# Fitting a helical minibinder to a YCII-related domain

The site on this bacterial YCII-related domain-containing protein posed a problem of mixed chemistry. Prolines and aliphatic side chains lay close to glutamates and a glycine-rich strand, so a binder had to cover nonpolar surface without burying polar groups unpartnered. All structures and binding outcomes here were computed, and none was checked by measurement.

Target sequence: MAQYLLSVVTPGSGTGEHPVPTPEQLEPIMARVAALQSDMREAGVWVFSGGLEAPSTATVLRPADDGGLLTVDGPFAEGKEYLGGLTVIDVADLDAALDWAGRTVAAIGLPIEVRPFAW

Starting minibinder, 76 residues: SEFEEAKRDLLEVLDEAERLLDAGASKPELRVLAIFLILYYERYEDARAKHGPPPDEEIVARFERVKSRLREVLRQ

Backbone model:
Amino acid sequence: MAQYLLSVVTPGSGTGEHPVPTPEQLEPIMARVAALQSDMREAGVWVFSGGLEAPSTATVLRPADDGGLLTVDGPFAEGKEYLGGLTVIDVADLDAALDWAGRTVAAIGLPIEVRPFAW
Amino acid sequence: SEFEEAKRDLLEVLDEAERLLDAGASKPELRVLAIFLILYYERYEDARAKHGPPPDEEIVARFERVKSRLREVLRQ
């Protein structure tokens, strides 16, 4: 067991059944997430974190029948939710990954998808 | 209205982002801010396109400037 992808799931517009933090709630959230990232680094489990631009900035390239490329604007899959950011952690097992992910949900107030790397 | 609420929320987040950038907030804090900034902008744009006015060039420009500042800081 080595690495897990923790993905921040961001609700799309028009389907926001999950409450999103208000602007006034952001400062406490940022403080909690900063403290959590410090804990991850201190524990030696943090590998990488990144935030993503809006899905509208995505581009999909597909093979064309003539050996060229088809280029389509927009995300690969359309859905009610999108990937807003990610963190990669290196931990002993799934239980450890789920523990860090649960702390992340508590800190950021958005859903976290935990997915193991195949290798 | 949905649009006016989304616009108000976006403007508040833009204000917060500029303050935190000016104050030299930490990278972990700014990464979280960036996620929410994108979320609020997308909500604003969707509400606008649905039944609202044409694009507001000043809001778009302000958003892009804040994103550029965040990108520069978070790059390293």

Each mutant was built on the current lead, initially the starting design, and compared with it. All changes were in the binder.

## Mutant 1: positions 36 and 38

With isoleucine in place of Phe36 and phenylalanine in place of Ile38, the modelled interface was plausibly less stable. On helix 2, Phe36 had nestled among target Pro21, Leu26, Ile29, Ile108 and Leu110, while Ile38 had touched target Ala54. The mutant could not be placed reliably, so its contacts offered no explanation.

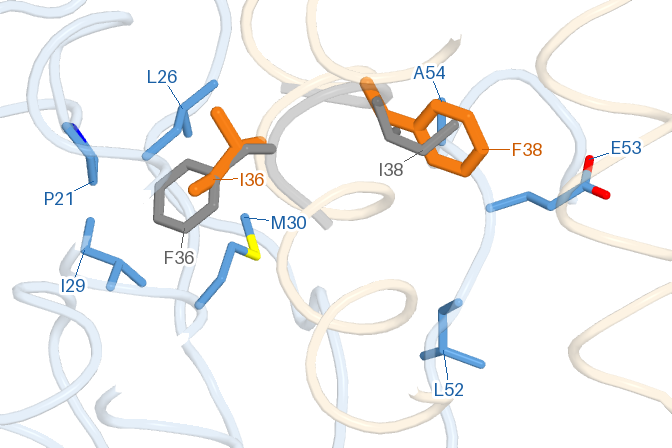
Isoleucine in place of Phe36 and phenylalanine in place of Ile38, with old side chains gray, new ones orange, and target residues including Leu26, Ile29 and Ala54 blue. Dashes in these pictures mark polar contacts in a single prediction; the text counts only contacts that most of the models share.

## Mutant 2: position 40

Serine in place of Tyr40 was predicted to be neutral for binding. The tyrosine had hydrogen-bonded to the backbone of target Pro21 and leaned on Pro23. Serine touched target Val20 instead, as did binder Asp9, which may have offset the loss. The current lead kept its tyrosine.

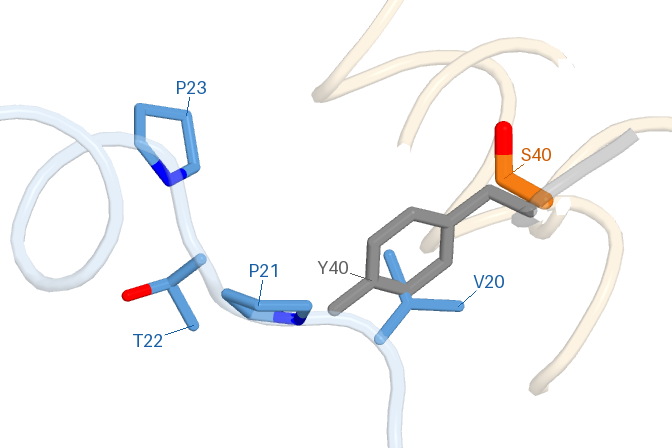
Serine in place of Tyr40, beside target Val20, Pro21 and Pro23.

## Mutant 3: positions 36 and 40

With tryptophan in place of Phe36 and methionine in place of Tyr40, predicted affinity fell sharply. No dependable bound arrangement emerged. Tryptophan may have crowded the nonpolar patch, and methionine could not donate tyrosine's hydrogen bond to target Pro21, but their effects were not separable.

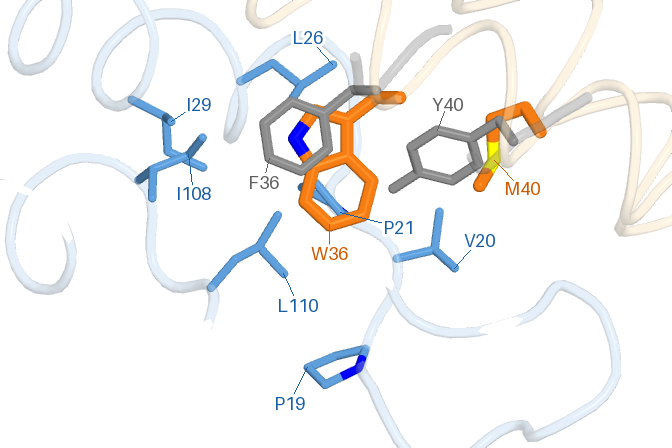
Tryptophan in place of Phe36 and methionine in place of Tyr40, near target Pro21, Leu26 and Ile108.

## Mutant 4: positions 34 and 38

With glutamine in place of Ala34 and asparagine in place of Ile38, recognition of the target was expected to improve. Asn38 exchanged isoleucine's packing against target Ala54 for a hydrogen bond to the backbone of target Leu52. Gln34 grazed target Gly51, Leu52 and Glu53, where alanine had made no lasting contact. Binder Arg31 also gained a hydrogen bond to target Gln37. An amide probably suited the strand's polar backbone, though neither change was tested alone. Both were carried forward.

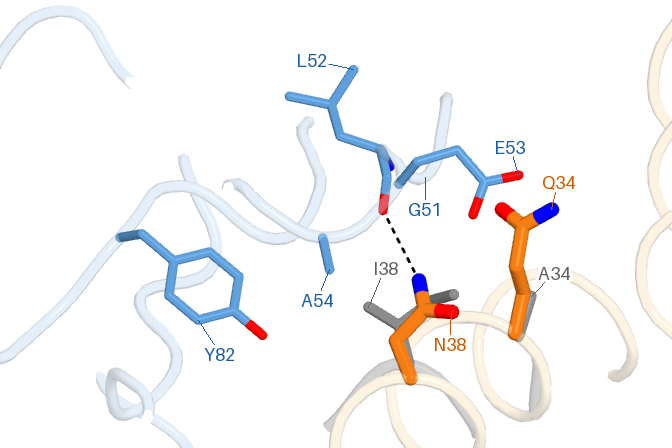
Glutamine in place of Ala34 and asparagine in place of Ile38, along target Gly51 to Ala54.

## Mutant 5: position 35

Serine in place of Ile35 left the computed interface plausibly less stable. Isoleucine had rested against target Gly84, which serine scarcely reached. Because glycine has no side chain, the binder probably had to supply the bulk to fill this space.

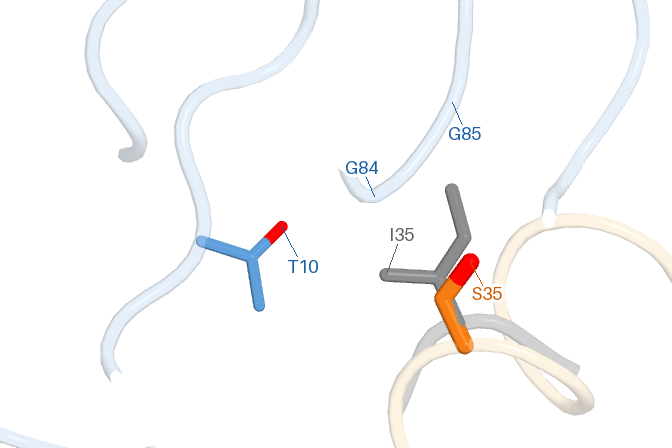
Serine in place of Ile35, near target Thr10, Gly84 and Gly85.

## Mutant 6: positions 40 and 43

Leucine in place of Tyr40 with threonine in place of Arg43 was predicted to be unfavorable for binding. Leu40 still touched target Val20 but lost the Pro23 contact and the hydrogen bond to Pro21. Thr43 met target His18, whereas arginine had lacked a steady partner. Since serine had been tolerated at position 40, the missing hydrogen bond alone seemed an insufficient explanation.

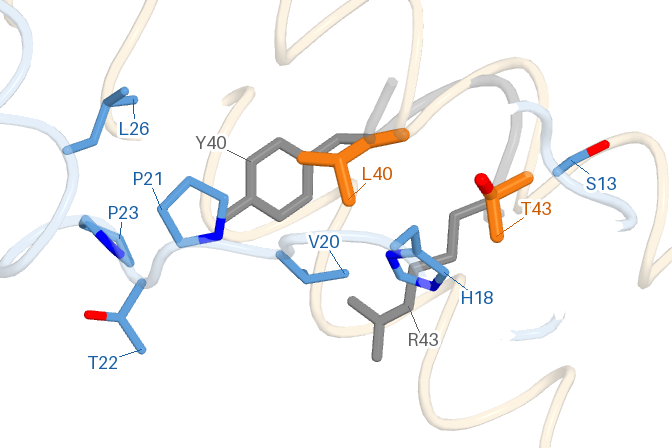
Leucine in place of Tyr40 and threonine in place of Arg43, near target His18, Val20, Pro21 and Pro23.

## Mutant 7: position 31

With glutamine in place of Arg31, predicted affinity stayed level. This helix 2 arginine had hydrogen-bonded to target Gln37 and lain across Ser49 and Gly50. Glutamine bonded to the backbone of target Ser49 instead, apparently an even trade. The current lead retained arginine.

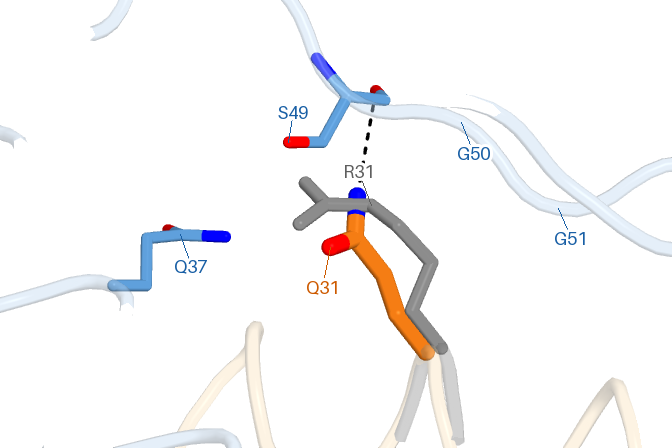
Glutamine in place of Arg31, with target Gln37, Ser49 and Gly50.

## Mutant 8: position 20

Lysine in place of Leu20 was expected to improve recognition. From helix 1, leucine had touched only target Met30. Lysine preserved that contact, lay against target Glu27 and formed a salt bridge with it. A hydrocarbon stem with a positive tip probably suited this border between nonpolar and acidic surface. Lys20 joined the current lead.

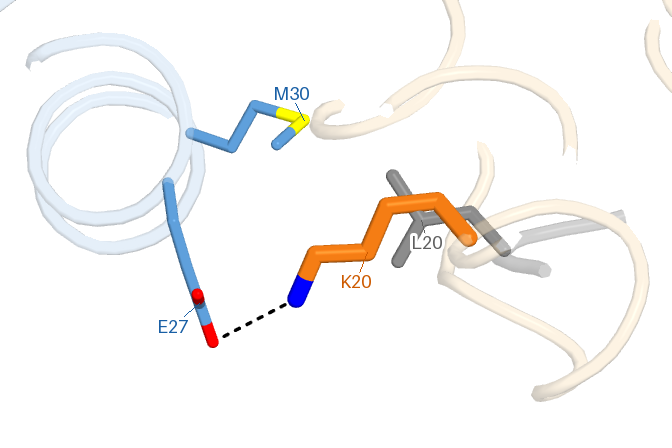
Lysine in place of Leu20, beside target Glu27 and Met30.

## Mutant 9: position 12

With glycine in place of Glu12, the modelled interface was plausibly as stable as before. The glutamate had touched target Pro23 but sat near the like charge of target Glu24. Glycine only brushed Pro23. Relief of repulsion may have balanced poorer packing and a more flexible helix 1. The change was not kept.

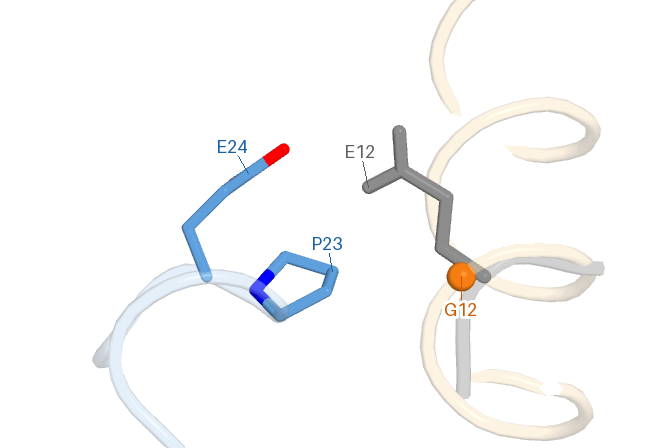
Glycine in place of Glu12, next to target Pro23 and Glu24.

## Mutant 10: position 31

Glutamine in place of Arg31, now tested with Lys20 present, was computed to be neutral for binding. A hydrogen bond to the backbone of target Ser49 again replaced the one to Gln37, suggesting that positive charge was dispensable here. Arg31 stayed.

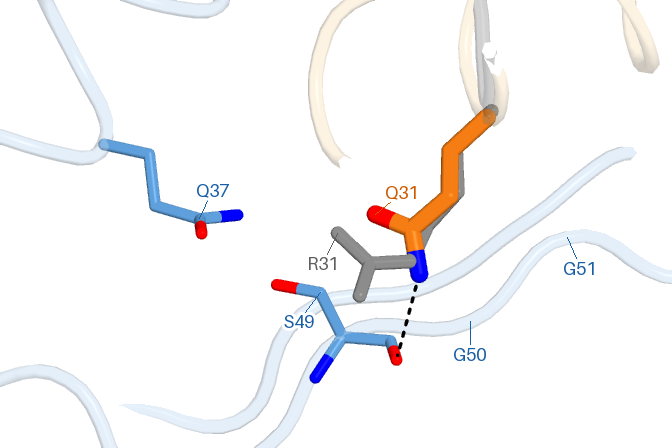
Glutamine in place of Arg31, near target Gln37 and Ser49 to Gly51.

## Mutant 11: position 39

For threonine in place of Leu39, predicted affinity held level. Leucine had packed against target Thr10 and Pro11, whereas threonine touched target Val20 and hydrogen-bonded to Tyr82. The polar contact may have compensated for the smaller nonpolar surface. The current lead was unchanged.

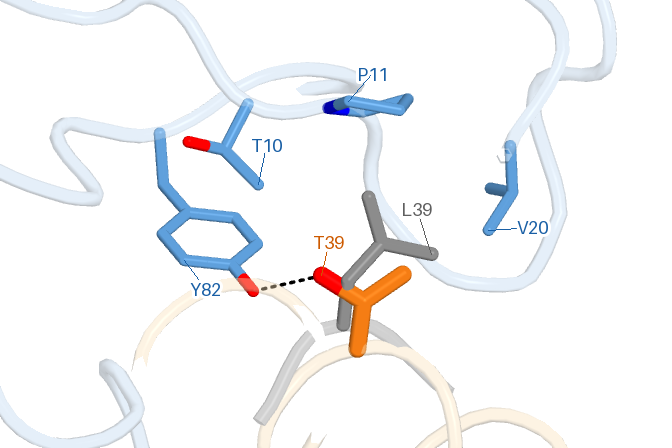
Threonine in place of Leu39, among target Thr10, Pro11, Val20 and Tyr82.

## Mutant 12: position 71

With lysine in place of Arg71, recognition was expected to continue unaltered. Both residues formed a salt bridge from helix 3 to target Glu53, so either positive group seemed adequate. Arginine was retained.

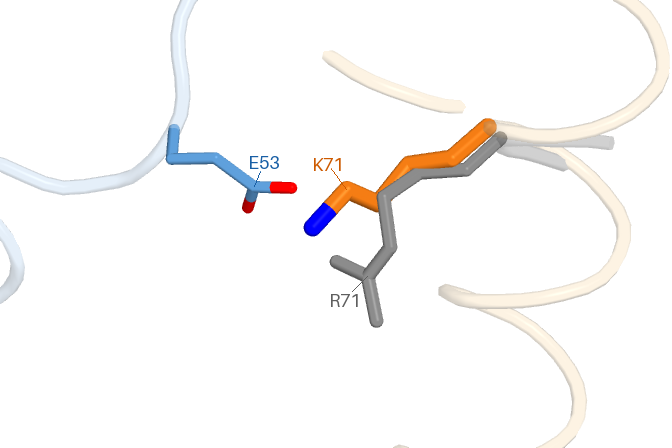
Lysine in place of Arg71, opposite target Glu53.

## Mutant 13: positions 36 and 46

Tryptophan in place of Phe36 and alanine in place of Asp46 made the modelled interface plausibly less stable. Tryptophan reached the same target residues as phenylalanine, while alanine gave up aspartate's hydrogen bond and packing with target Ser13. Either that loss or a poorer fit of the larger ring could have been responsible.

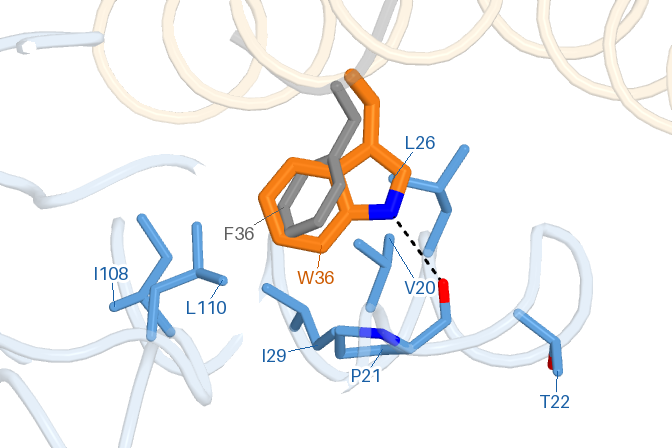
Tryptophan in place of Phe36, among target Pro21, Leu26, Ile29, Ile108 and Leu110.

## Mutant 14: positions 34 and 36

Tyrosine in place of Gln34 with leucine in place of Phe36 was predicted to be strongly unfavorable for binding. Tyr34 gained a hydrogen bond to target Glu53, which glutamine had only skimmed. Leu36 still met target Pro21 and Leu26 but no longer reached Ile29, Ile108 or Leu110. Underfilling that patch was the likelier cause, although the tyrosine could not be excluded.

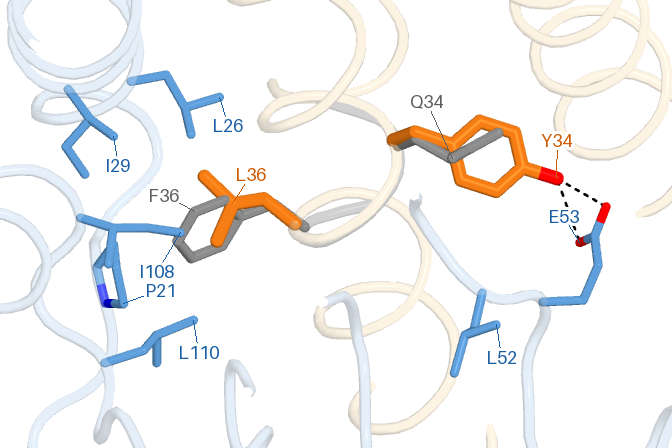
Tyrosine in place of Gln34 and leucine in place of Phe36, with target Ile29, Glu53, Ile108 and Leu110.

## Mutant 15: position 29

With leucine in place of Glu29, predicted affinity fell steeply. Both side chains touched target Met30 from the start of helix 2, so the direct contact explained little. Binder Lys20, however, lost its packing against target Glu27 and Met30, raising the possibility that Glu29 had helped position it.

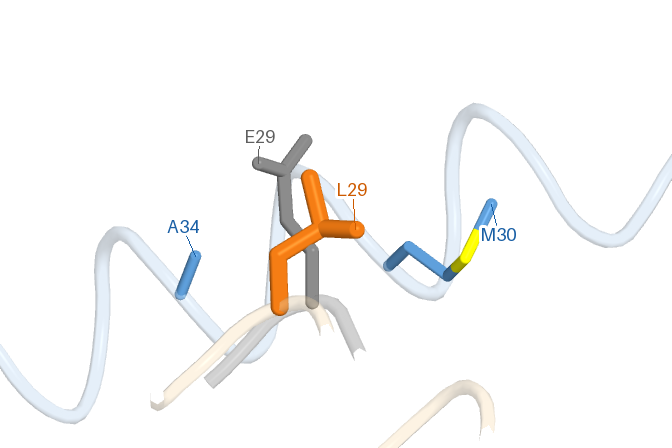
Leucine in place of Glu29, beside target Met30 and Ala34.

## Mutant 16: position 29

With phenylalanine in place of Glu29, recognition was expected to deteriorate greatly. The ring kept the contact with target Met30 and added Ala31, while binder Glu16 lost touch with Met30. These shifts did not account for so large a drop. Together with the leucine result, it suggested that glutamate's charge or polarity mattered here.

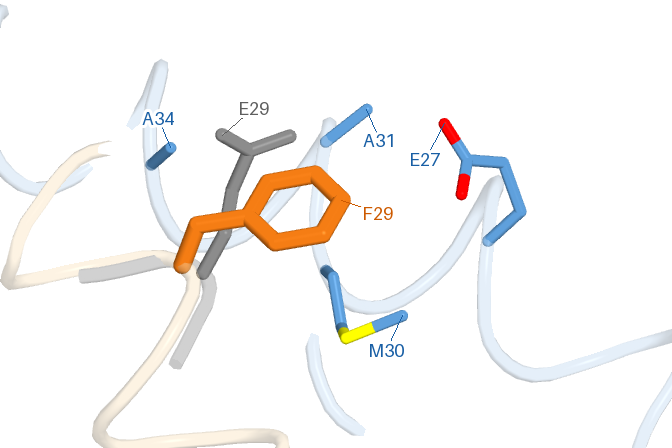
Phenylalanine in place of Glu29, near target Glu27, Met30 and Ala31.

## Mutant 17: position 16

With leucine in place of Glu16, the computed interface was plausibly more stable. This helix 1 glutamate had touched target Met30 while holding a negative charge close to target Glu27. Leucine packed against target Leu26 and Glu27, probably replacing repulsion with useful nonpolar contact. The change was kept.

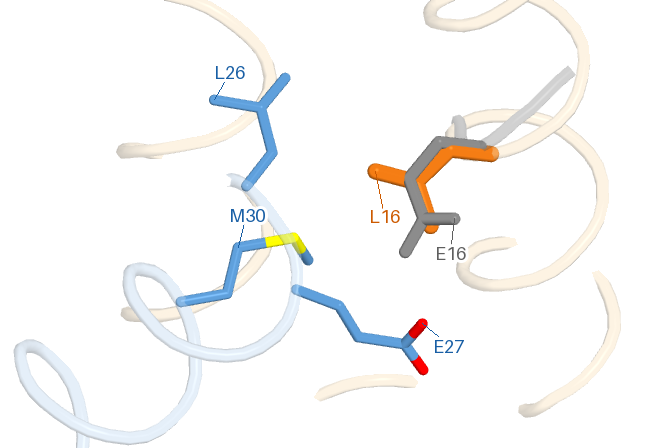
Leucine in place of Glu16, beside target Leu26, Glu27 and Met30.

## The final design

Mutant 17 was the best overall, with a confidently modelled interface and predicted binding far better than that of the start. It carried leucine in place of Glu16, lysine in place of Leu20, glutamine in place of Ala34 and asparagine in place of Ile38.

Final sequence: SEFEEAKRDLLEVLDLAERKLDAGASKPELRVLQIFLNLYYERYEDARAKHGPPPDEEIVARFERVKSRLREVLRQ

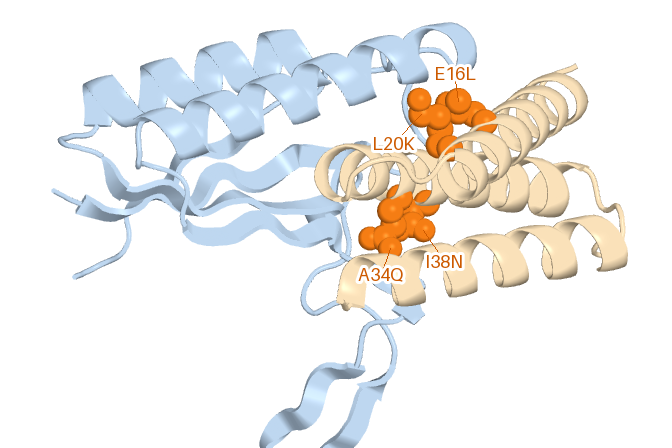
The final complex, with the target pale blue, the binder pale orange and side chains that differ from the start as orange spheres.

## What this target wanted from a binder

The predictions favored a nonpolar center on binder helix 2, with phenylalanine at 36 against the patch around target Leu26, Ile29 and Ile108, and isoleucine at 35 over target Gly84. Around it they favored polar residues: glutamate at 29, and asparagine at 38 bonding to the target backbone, tested together with glutamine at 34. On helix 1, facing target Glu27, they preferred leucine at 16 and lysine at 20.

Other positions were more forgiving. Arginine or glutamine served at 31, and arginine or lysine at 71 opposite target Glu53. Glycine at 12, threonine at 39 and serine at 40 were each tolerated without predicted gain.

The predictions argued against an acid at 16, a small polar residue at 35 and, most strongly, a hydrophobic residue at 29. Every mutant that replaced Phe36 also fared worse, although each carried a second change, so keeping phenylalanine there was the best-supported choice.